# An antibody Fv against a TetR family regulator

Our target is a TetR family transcriptional regulator from the Sinorhizobium/Ensifer group, possibly a single domain of it: MLRHYEQANTILPDGIKLLDEVFTEILTDKGLPRDCEAAARIATALFSIYLSGVRERDRLRQMVEVG

Our starting design is an antibody Fv: VH: EVQLVESGGGLVQPGGSLRLSCAASGFDLKYYNMHWVRQAPGKGLEWVASILPPFVLKSYADSVKGRFTISADTSKNTAYLQMNSLRAEDTAVYYCARAELEQESDGSLSQYIDYWGQGTLVTVSS VL: DIQMTQSPSSLSASVGDRVTITCRASQSISSSLAWYQQKPGKAPKLLIYSDSTLQSGVPSRFSGSRSGTDFTLTISSLQPEDFATYYCQQSGSSIGTLTFGQGTKVEIK

Here is the predicted structure of the unmutated complex.
């Protein structure tokens, strides 16, 4: 059975909403503006972790903060 | 109903600047990968730039790097293309486009444009 | 860099003809391909995404397929409204980048 389409579901908008929520919480806790270099590194890491298969809010946050 | 409306095109001299706007309605632009695609008269489609607004993730075609800047104001549901140091070869209709982003089963990413604006003409001429 | 070579650049056909347009990737890619139709003076519109999935409202005479590095758009029985320019589009290696083929103009014979 080809699972290509079912597993390769559209990331937009639901996946991006989740990532934005986690990102916003992290930036708020650290007092960082969204457009700074540190924020850009966090965003890149968060997106990479999501693409590796991590879909839970607490796990996304935990893995970004460990790095 | 999803709509994209470009504005800001016009006639400009070489070396000049223009700012294009893409007003989105019927969806929240913040959560979509937004593109600018241009088409010179009688020519094919050429990708120009993209932004994923929440993360300020931007990409540019080599032909426009250092001259063009894509941005978004999510409170106005609008994307922008700031075009500086314009050249005759930048003459084109500029389309705003919304892309879906899908992850394939092998982890790779795919995009396709499901909605296009009507386009706005930029003419760079002496 | 992945290059997409679209062929032919133009073709003439009659209503009822089977039309085939090909895009070839310069190397193997795992991302899927999209096809767009553009009529003069209009914005492009999506026909096919994910290599072979028809966009809502697109007639079933359109189909897409993939074989290795070759991607094909087929119109099984050309209709008067199908005279247009067709573009393939591939996703780049980084998020946000897109690559279009040069286009194929389908003209009435």
């Amino acid at each position: 059975m080809l699972r290509h389409y079912e597993q390769a579901n559209t990331i937009l908008p639901d996946g991006i909403k989740l990532l934005d929520e986690v990102f916003t919480e992290i930036l708020t806790d650290k007092g960082l503006p969204r457009d700074c270099e540190a924020a850009a590194r966090i965003a890149t890491a968060l997106f990479s972790i999501y693409l590796s298969g991590v879909r839970e809010r607490d796990r996304l946050r935990q893995m970004v903060e460990v790095g | 109903e999803v709509q994209l409306v470009e504005s800001g095109g016009g006639l400009v001299q070489p070396g000049g600047s223009l700012r294009l706007s893409c007003a989105a309605s019927g969806f929240d632009l913040k959560y979509y990968n937004m593109h600018w695609v241009r088409q010179a008269p009688g020519k094919g489609l050429e990708w120009v730039a993209s932004i994923l607004p929440p993360f300020v993730l931007k990409s540019y075609a080599d032909s426009v790097k250092g001259r063009f800047t894509i941005s978004a104001d999510t409170s106005k549901n609008t994307a922008y293309l700031q075009m500086n140091s314009l050249r005759a070869e930048d003459t084109a209709v500029y389309y705003c486009a919304r892309a879906e982003l899908e992850q394939e089963s092998d982890g790779s990413l795919s995009q396709y444009i499901d909605y296009w604006g009507q386009g706005t003409l930029v003419t760079v001429s002496s | 860099d992945i290059q997409m070579t679209q062929s032919p650049s133009s073709l003439s056909a009659s209503v009822g003809d089977r039309v085939t347009i090909t895009c070839r990737a310069s190397q193997s890619i795992s991302s899927s391909l999209a096809w767009y139709q553009q009529k003069p003076g209009k914005a492009p519109k999506l026909l096919i995404y994910s290599d072979s999935t028809l966009q809502s409202g697109v007639p079933s005479r359109f189909s897409g397929s993939r074989s290795g590095t070759d991607f094909t758009l087929t119109i099984s029985s050309l209709q008067p409204e199908d005279f247009a320019t067709y573009y393939c589009q591939q996703s780049g290696s980084s998020i946000g980048t897109l690559t279009f083929g040069q286009g194929t103009k389908v003209e009435i014979k």

Numbering runs sequentially along each chain. Binder residues carry a VH or VL label, and unlabelled residues belong to the target.

Let's walk around the site. CDR-H1 and CDR-H2 meet a helical surface around Ile16, Asp20 and Phe23, beside the loop bearing Arg34. CDR-H3 runs along the Asn9 to Ile11 loop and reaches Leu51 and Arg55, while CDR-L3 touches Phe47.

Structures and binding changes alike are computed, reflecting how a structure prediction model judges each interface, and none is measured. We compare each variant with the working design, the best one so far.

## VH Asp106 to Pro, VH Gly107 to Ser, VL Ile95 to Phe

Predicted binding is essentially unchanged, so we keep the starting design. Neither CDR-H3 position holds a steady contact before or after. In CDR-L3, VL Phe95 lies against Phe47 just as isoleucine does, with no evident benefit from the ring.

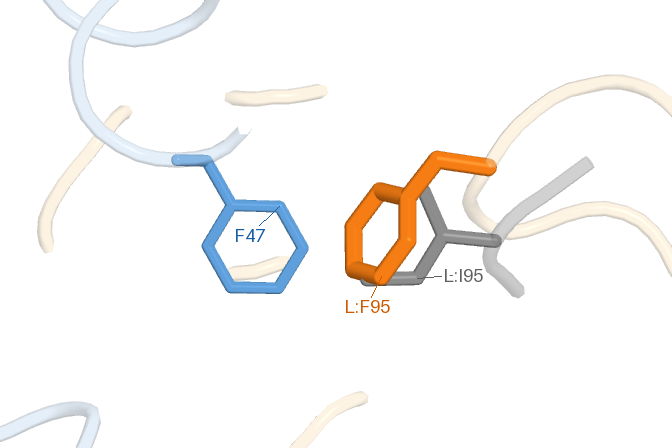
VL Ile95 to Phe beside Phe47, with the old side chain gray, the new one orange and target residues blue. These views use one predicted model apiece and draw its polar contacts as dashes; only those that persist from model to model count as bonds in the text.

## VH Val56 to Pro, VH Lys58 to Arg, VH Gln103 to Asn

Computed binding goes up, and this becomes the working design. In CDR-H2, VH Pro56 meets Phe23, Ala39 and Ala40, where valine had no lasting partner. Neighbouring VH Leu57 gains Ala43 and Phe47, while position 58 stays free.

In CDR-H3, the shorter VH Asn103 preserves glutamine's packing on Ile11 and Leu51 and its hydrogen bonds to Arg55 and the Leu51 backbone. It adds a backbone hydrogen bond with Asn9. Either loop could account for the gain.

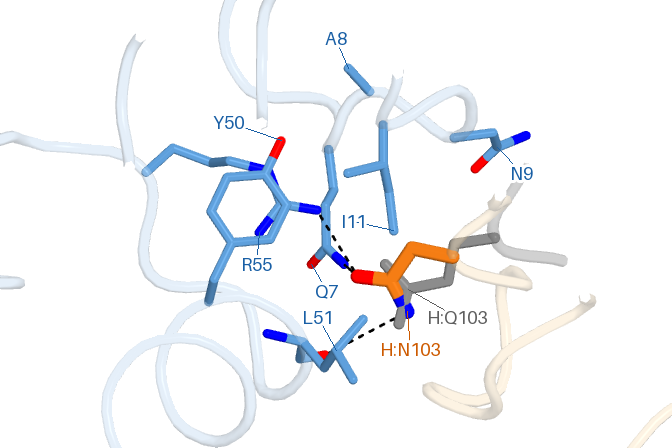
VH Gln103 to Asn among Asn9, Ile11, Leu51 and Arg55.

## VH Asn33 to Asp, VH Pro56 to Val, VH Asn103 to Glu

Predicted binding is far weaker, and the model cannot place the binder reliably. We give up the proline's packing and add negative charges, one near Leu12 and one near Leu51. Glutamate might seem to suit Arg55, but it cannot donate a side-chain hydrogen bond to a backbone carbonyl as asparagine can.

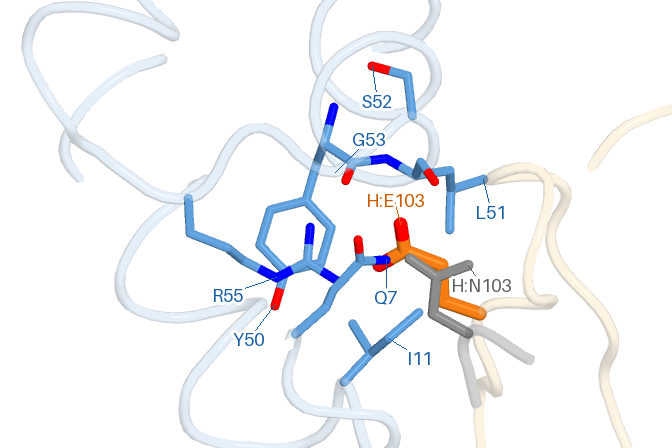
VH Asn103 to Glu, overlaid on the earlier pose near Ile11, Leu51 and Arg55.

## VH Leu57 to Phe, VH Ala99 to Ile, VH Asn103 to Ser

The calculation has no real preference, so the working design stays. VH Phe57 adds Thr44 to leucine's contacts, and position 99 still only grazes Leu12. VH Ser103 loses Ile11 and Leu51 but keeps the hydrogen bonds to Asn9 and Arg55, which suggests a small polar residue can suffice.

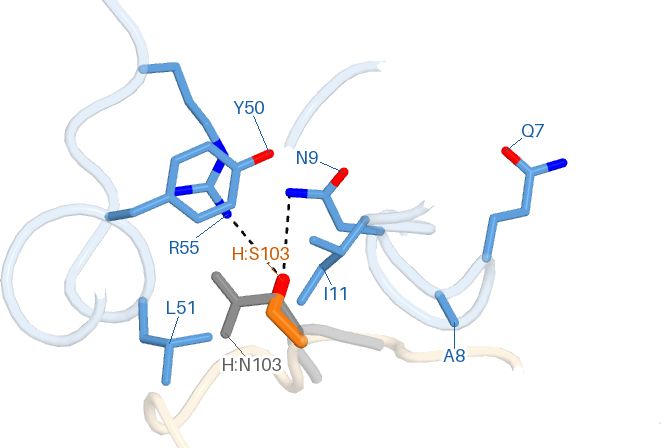
VH Asn103 to Ser near Asn9, Leu51 and Arg55.

## VH Asn103 to Leu, VH Gly107 to Leu

This pair is predicted to weaken binding. VH Leu103 retains only the backbone bond with Asn9, and position 107 merely brushes Leu51 either way. Unlike serine, leucine has no polar group to offer Arg55, a plausible reason for the drop.

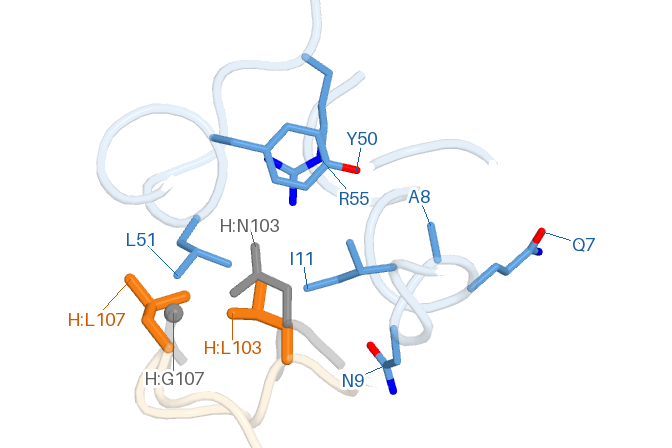
VH Asn103 to Leu and VH Gly107 to Leu near Asn9, Leu51 and Arg55.

## VH Tyr31 to Arg, VH Tyr32 to Ser, VH Ser105 to Phe

Computed binding falls sharply. The CDR-H1 tyrosines together cover Leu12, Pro13, Ile16 and Lys17, whereas their replacements, like VH Phe105, find no stable partner. The pose shifts, rearranging CDR-H2 contacts too. Those rings probably help seat the binder.

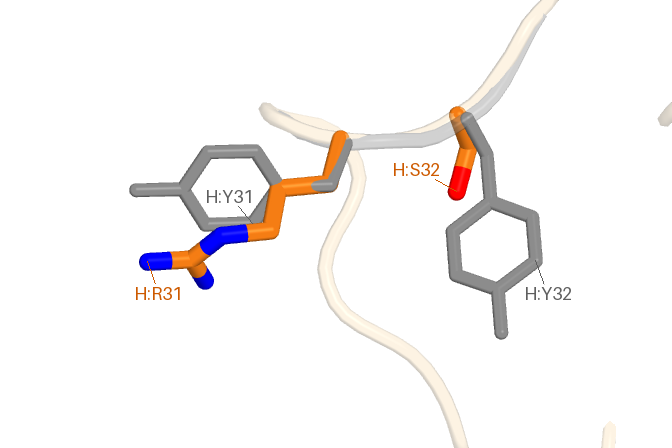
VH Tyr31 to Arg and VH Tyr32 to Ser, with the old binder overlaid on the new pose and no target residue near enough to draw.

## VH Tyr31 to Asn, VH Leu101 to Arg, VH Leu109 to Gln

The calculation strongly disfavors this variant and finds no dependable pose. Besides removing the ring, we put a charge where VH Leu101 rests on Ile11 and Leu12, and an amide where VH Leu109 skims Leu51. These largely nonpolar surfaces likely suit the replacements poorly.

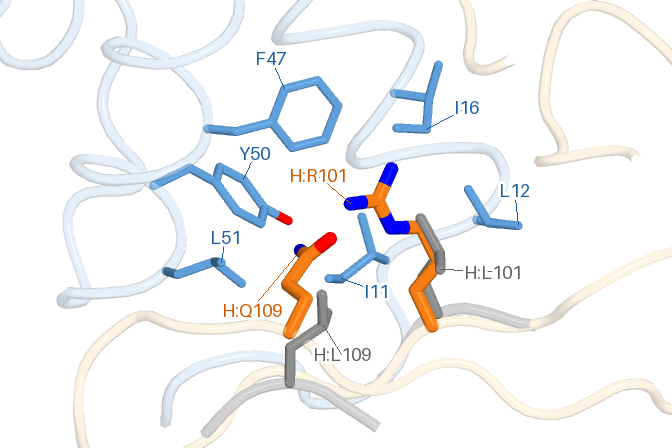
VH Leu101 to Arg and VH Leu109 to Gln, overlaid on the earlier pose near Ile11, Leu12 and Leu51.

## VH Phe55 to Leu, VH Leu101 to Met, VH Glu102 to Thr

Computed binding holds about level, and we carry nothing forward. VH Phe55 spans Ile16, Leu19, Asp20, Phe23, Ala43 and Phe47, while leucine keeps only Phe23. Meanwhile VH Met101 preserves leucine's contacts and adds Phe47, and VH Thr102 settles against Asn9. Gains in CDR-H3 may offset losses in CDR-H2.

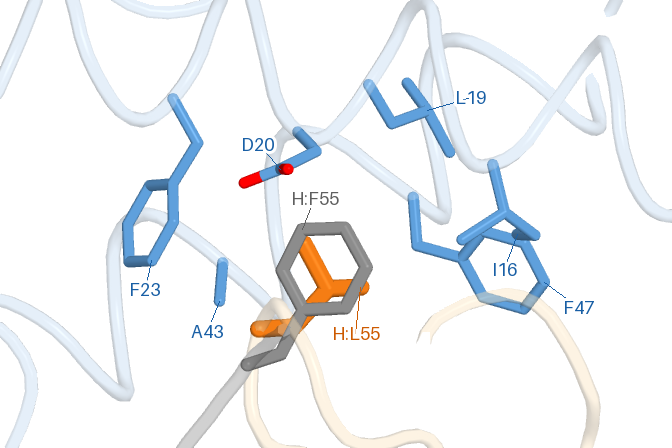
VH Phe55 to Leu among Ile16, Leu19, Phe23 and Phe47.

## VH Tyr31 to Lys, VH Pro56 to Thr, VH Leu101 to Phe

Here predicted binding is much weaker, with no trustworthy pose to inspect. Lysine near Lys17, a less constrained CDR-H2 and extra bulk beside Ile11 could each contribute.

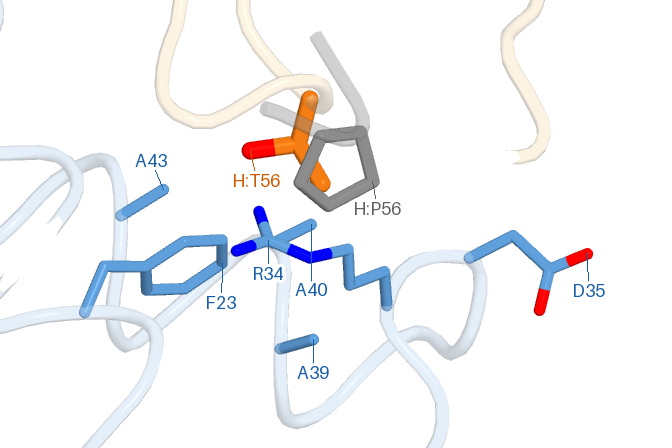
VH Pro56 to Thr near Phe23, Ala39 and Ala40.

## VH Phe55 to Asn, VH Ala99 to Ile

Computed binding drops steeply, and the binder's placement becomes uncertain. We have already seen VH Ile99 in a neutral variant, so suspicion falls on VH Asn55. An amide is a poor substitute for a ring among Leu19, Phe23 and Phe47.

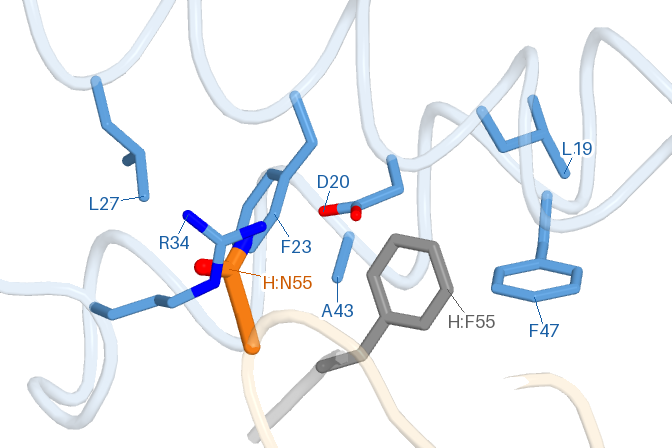
VH Phe55 to Asn, overlaid on the earlier pose near Leu19, Phe23 and Phe47.

## VH Asp106 to Pro, VH Ser108 to Val

These substitutions are predicted to strengthen binding, and both enter the working design. VH Pro106 rests on Ser52, where aspartate had no steady contact. Position 108 remains free, but VH Glu102 now packs against and hydrogen bonds to Thr10. Perhaps CDR-H3 is better shaped. Recall that this proline appeared in our first, neutral variant, so context seems to matter.

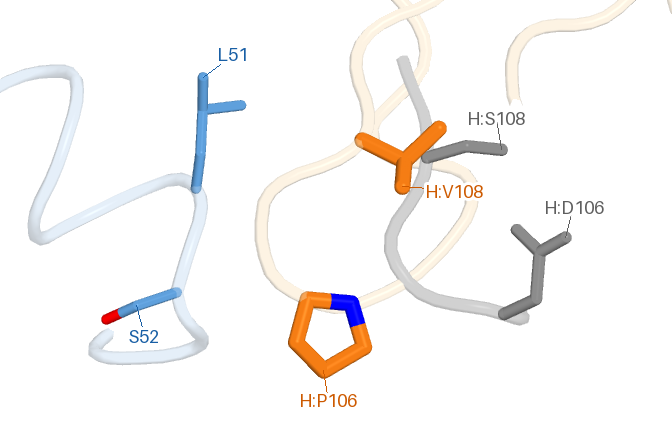
VH Asp106 to Pro and VH Ser108 to Val near Leu51 and Ser52, with the old binder overlaid on the new pose.

## VH Tyr32 to His, VH Pro54 to Val, VH Tyr112 to Arg

Predicted binding is stronger, and we adopt all three. VH Arg112 in CDR-H3 hydrogen bonds to Thr10, where tyrosine had no regular partner. VH Val54 keeps Asp20 and the backbone bond to Arg34 but releases Ile16, and VH His32 only grazes Pro13.

Notice what happens nearby. The VH Phe55 backbone also bonds to Arg34, VH Pro56 meets Asp35, and VH Arg58 forms a salt bridge with Asp35. These gains apparently outweigh losing the salt bridge from VH Lys30 to Asp20 and the packing of VH Leu52.

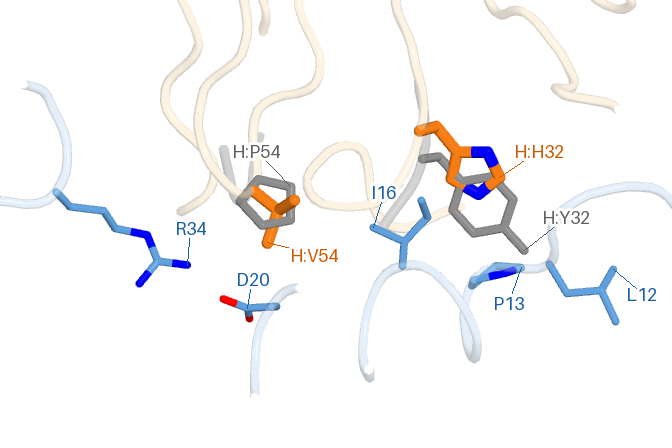
VH Pro54 to Val and VH Tyr32 to His near Pro13, Ile16, Asp20 and Arg34.

## VH Val54 to Leu, VH Pro56 to Val

This variant is heavily disfavored by the calculation. VH Leu54 adds Ile16 and VH Val56 still touches Asp35, yet VH Phe55 loses its bond to Arg34 and VH Pro106 leaves Ser52. The extra packing may come at the expense of loop geometry.

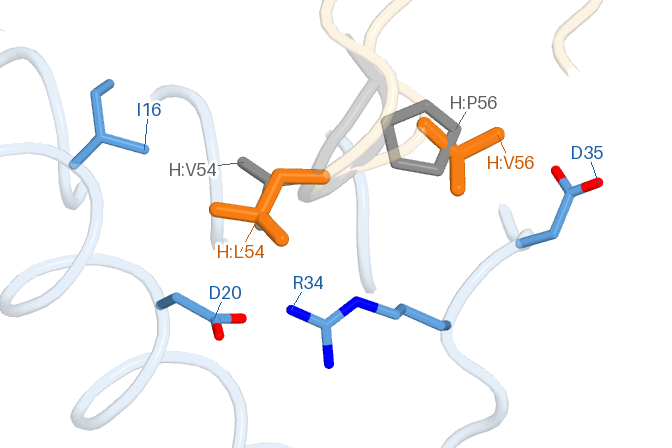
VH Val54 to Leu and VH Pro56 to Val near Ile16, Arg34 and Asp35.

## VH Pro56 to Leu, VH Arg112 to Tyr

Computed binding goes down. VH Tyr112 loses the hydrogen bond to Thr10. VH Leu56 stays on Asp35, but the VH Arg58 salt bridge and the VH Phe55 bond to Arg34 disappear. Proline's constrained backbone may be what positions those neighbours.

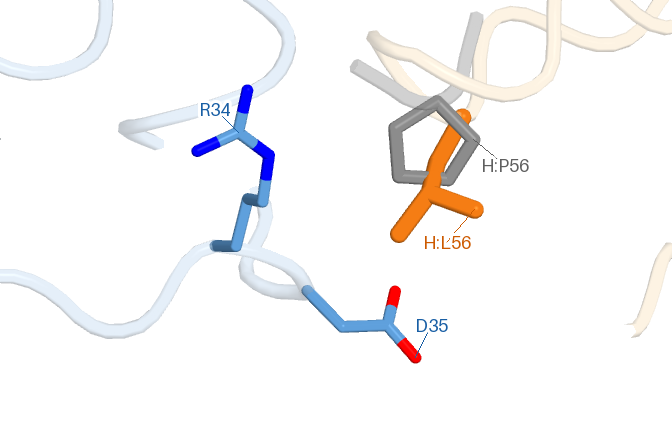
VH Pro56 to Leu beside Arg34 and Asp35.

## VH Val54 to Tyr, VH Leu109 to Ile

The pair is predicted to weaken binding greatly. VH Tyr54 trades Asp20 for Ile16 while keeping the Arg34 bond, and VH Ile109 lies on Leu51 as leucine does. Such modest contact changes don't explain so large a loss.

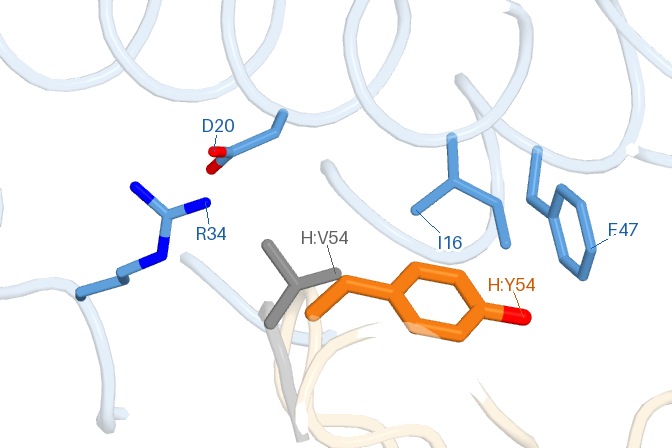
VH Val54 to Tyr near Ile16, Asp20 and Arg34.

## VH His32 to Tyr, VH Leu101 to Phe, VH Asn103 to Gln

Predicted binding is weaker. VH Tyr32 doesn't recover its old contacts. VH Phe101 reaches Phe47 but loses the backbone bond with Ile11, and VH Gln103 keeps its hydrogen bonds but comes off Ile11. Larger side chains may be easing CDR-H3 away from that loop.

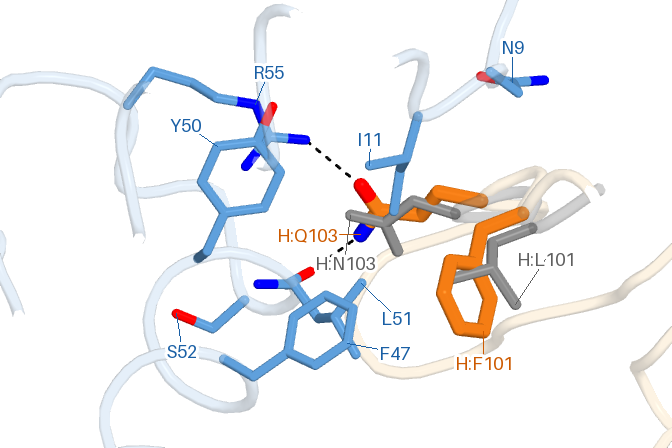
VH Asn103 to Gln and VH Leu101 to Phe near Ile11, Phe47 and Arg55.

## VH Val54 to Trp, VH Phe55 to Tyr

Computed binding goes down a long way. VH Trp54 spreads over Ile16, Leu19, Asp20 and Phe23. VH Tyr55 hydrogen bonds to Thr44 but gives up Leu19, Phe23 and Arg34. The tryptophan seems to crowd its neighbour out, so new contacts need not mean a better fit.

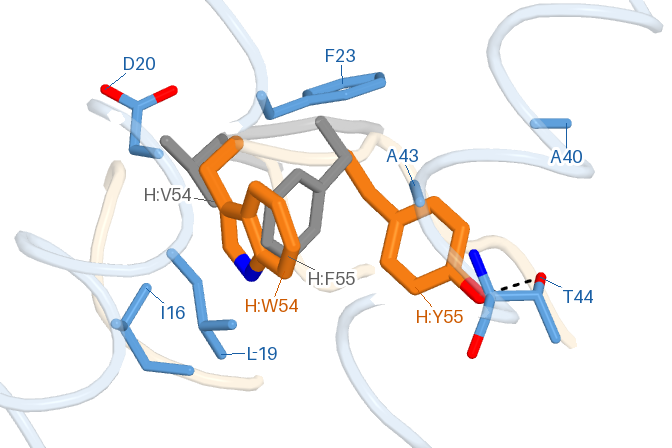
VH Phe55 to Tyr and VH Val54 to Trp among Leu19, Phe23 and Thr44.

## VH Val54 to Leu, VH Asn103 to Gln

Predicted binding is far weaker. VH Leu54 adds Ile16, while VH Gln103 shifts its packing from Ile11 to Asn9 and keeps its hydrogen bonds. The contacts say little about why, though every variant that enlarges VH Val54 fares badly.

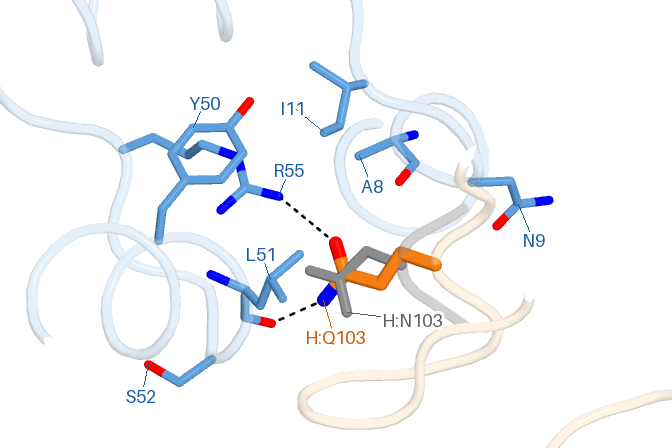
VH Asn103 to Gln near Asn9, Ile11, Leu51 and Arg55.

## The final design and what this target wants

Our best design is the one that introduces VH His32, Val54 and Arg112, retaining VH Pro56, Arg58, Asn103, Pro106 and Val108. Its predicted binding is far stronger than at the start, with a confidently modelled interface: VH: EVQLVESGGGLVQPGGSLRLSCAASGFDLKYHNMHWVRQAPGKGLEWVASILPVFPLRSYADSVKGRFTISADTSKNTAYLQMNSLRAEDTAVYYCARAELENESPGVLSQRIDYWGQGTLVTVSS VL: DIQMTQSPSSLSASVGDRVTITCRASQSISSSLAWYQQKPGKAPKLLIYSDSTLQSGVPSRFSGSRSGTDFTLTISSLQPEDFATYYCQQSGSSIGTLTFGQGTKVEIK

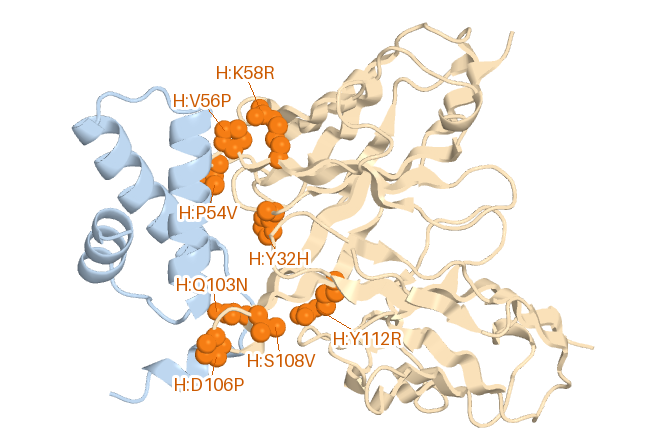
The final complex, with the target pale blue, the binder pale orange and side chains that differ from the start as orange spheres.

So what do the predictions favor? Every variant changes several residues, so these preferences are inferences. On the helical surface, they favor tyrosine at VH 31 against Ile16 and Lys17, and a nonpolar residue at VH 55, phenylalanine or perhaps leucine, against Phe23. Beside Arg34 and Asp35, they favor compact valine at VH 54, proline at VH 56 and arginine at VH 58 for the salt bridge.

In CDR-H3, they favor backbone pairing with Asn9 and Ile11, leucine or methionine at VH 101, and a short, neutral, polar residue at VH 103 to meet Arg55. VH Pro106 on Ser52, VH Leu109 on Leu51 and VH Arg112 bonded to Thr10 complete that side, with VL Ile95 covering Phe47.

The predictions argue against removing VH Tyr31 or VH Pro56, enlarging VH 54, putting polar groups at VH 55, placing charge or a ring at VH 101, and using leucine or a longer side chain at VH 103.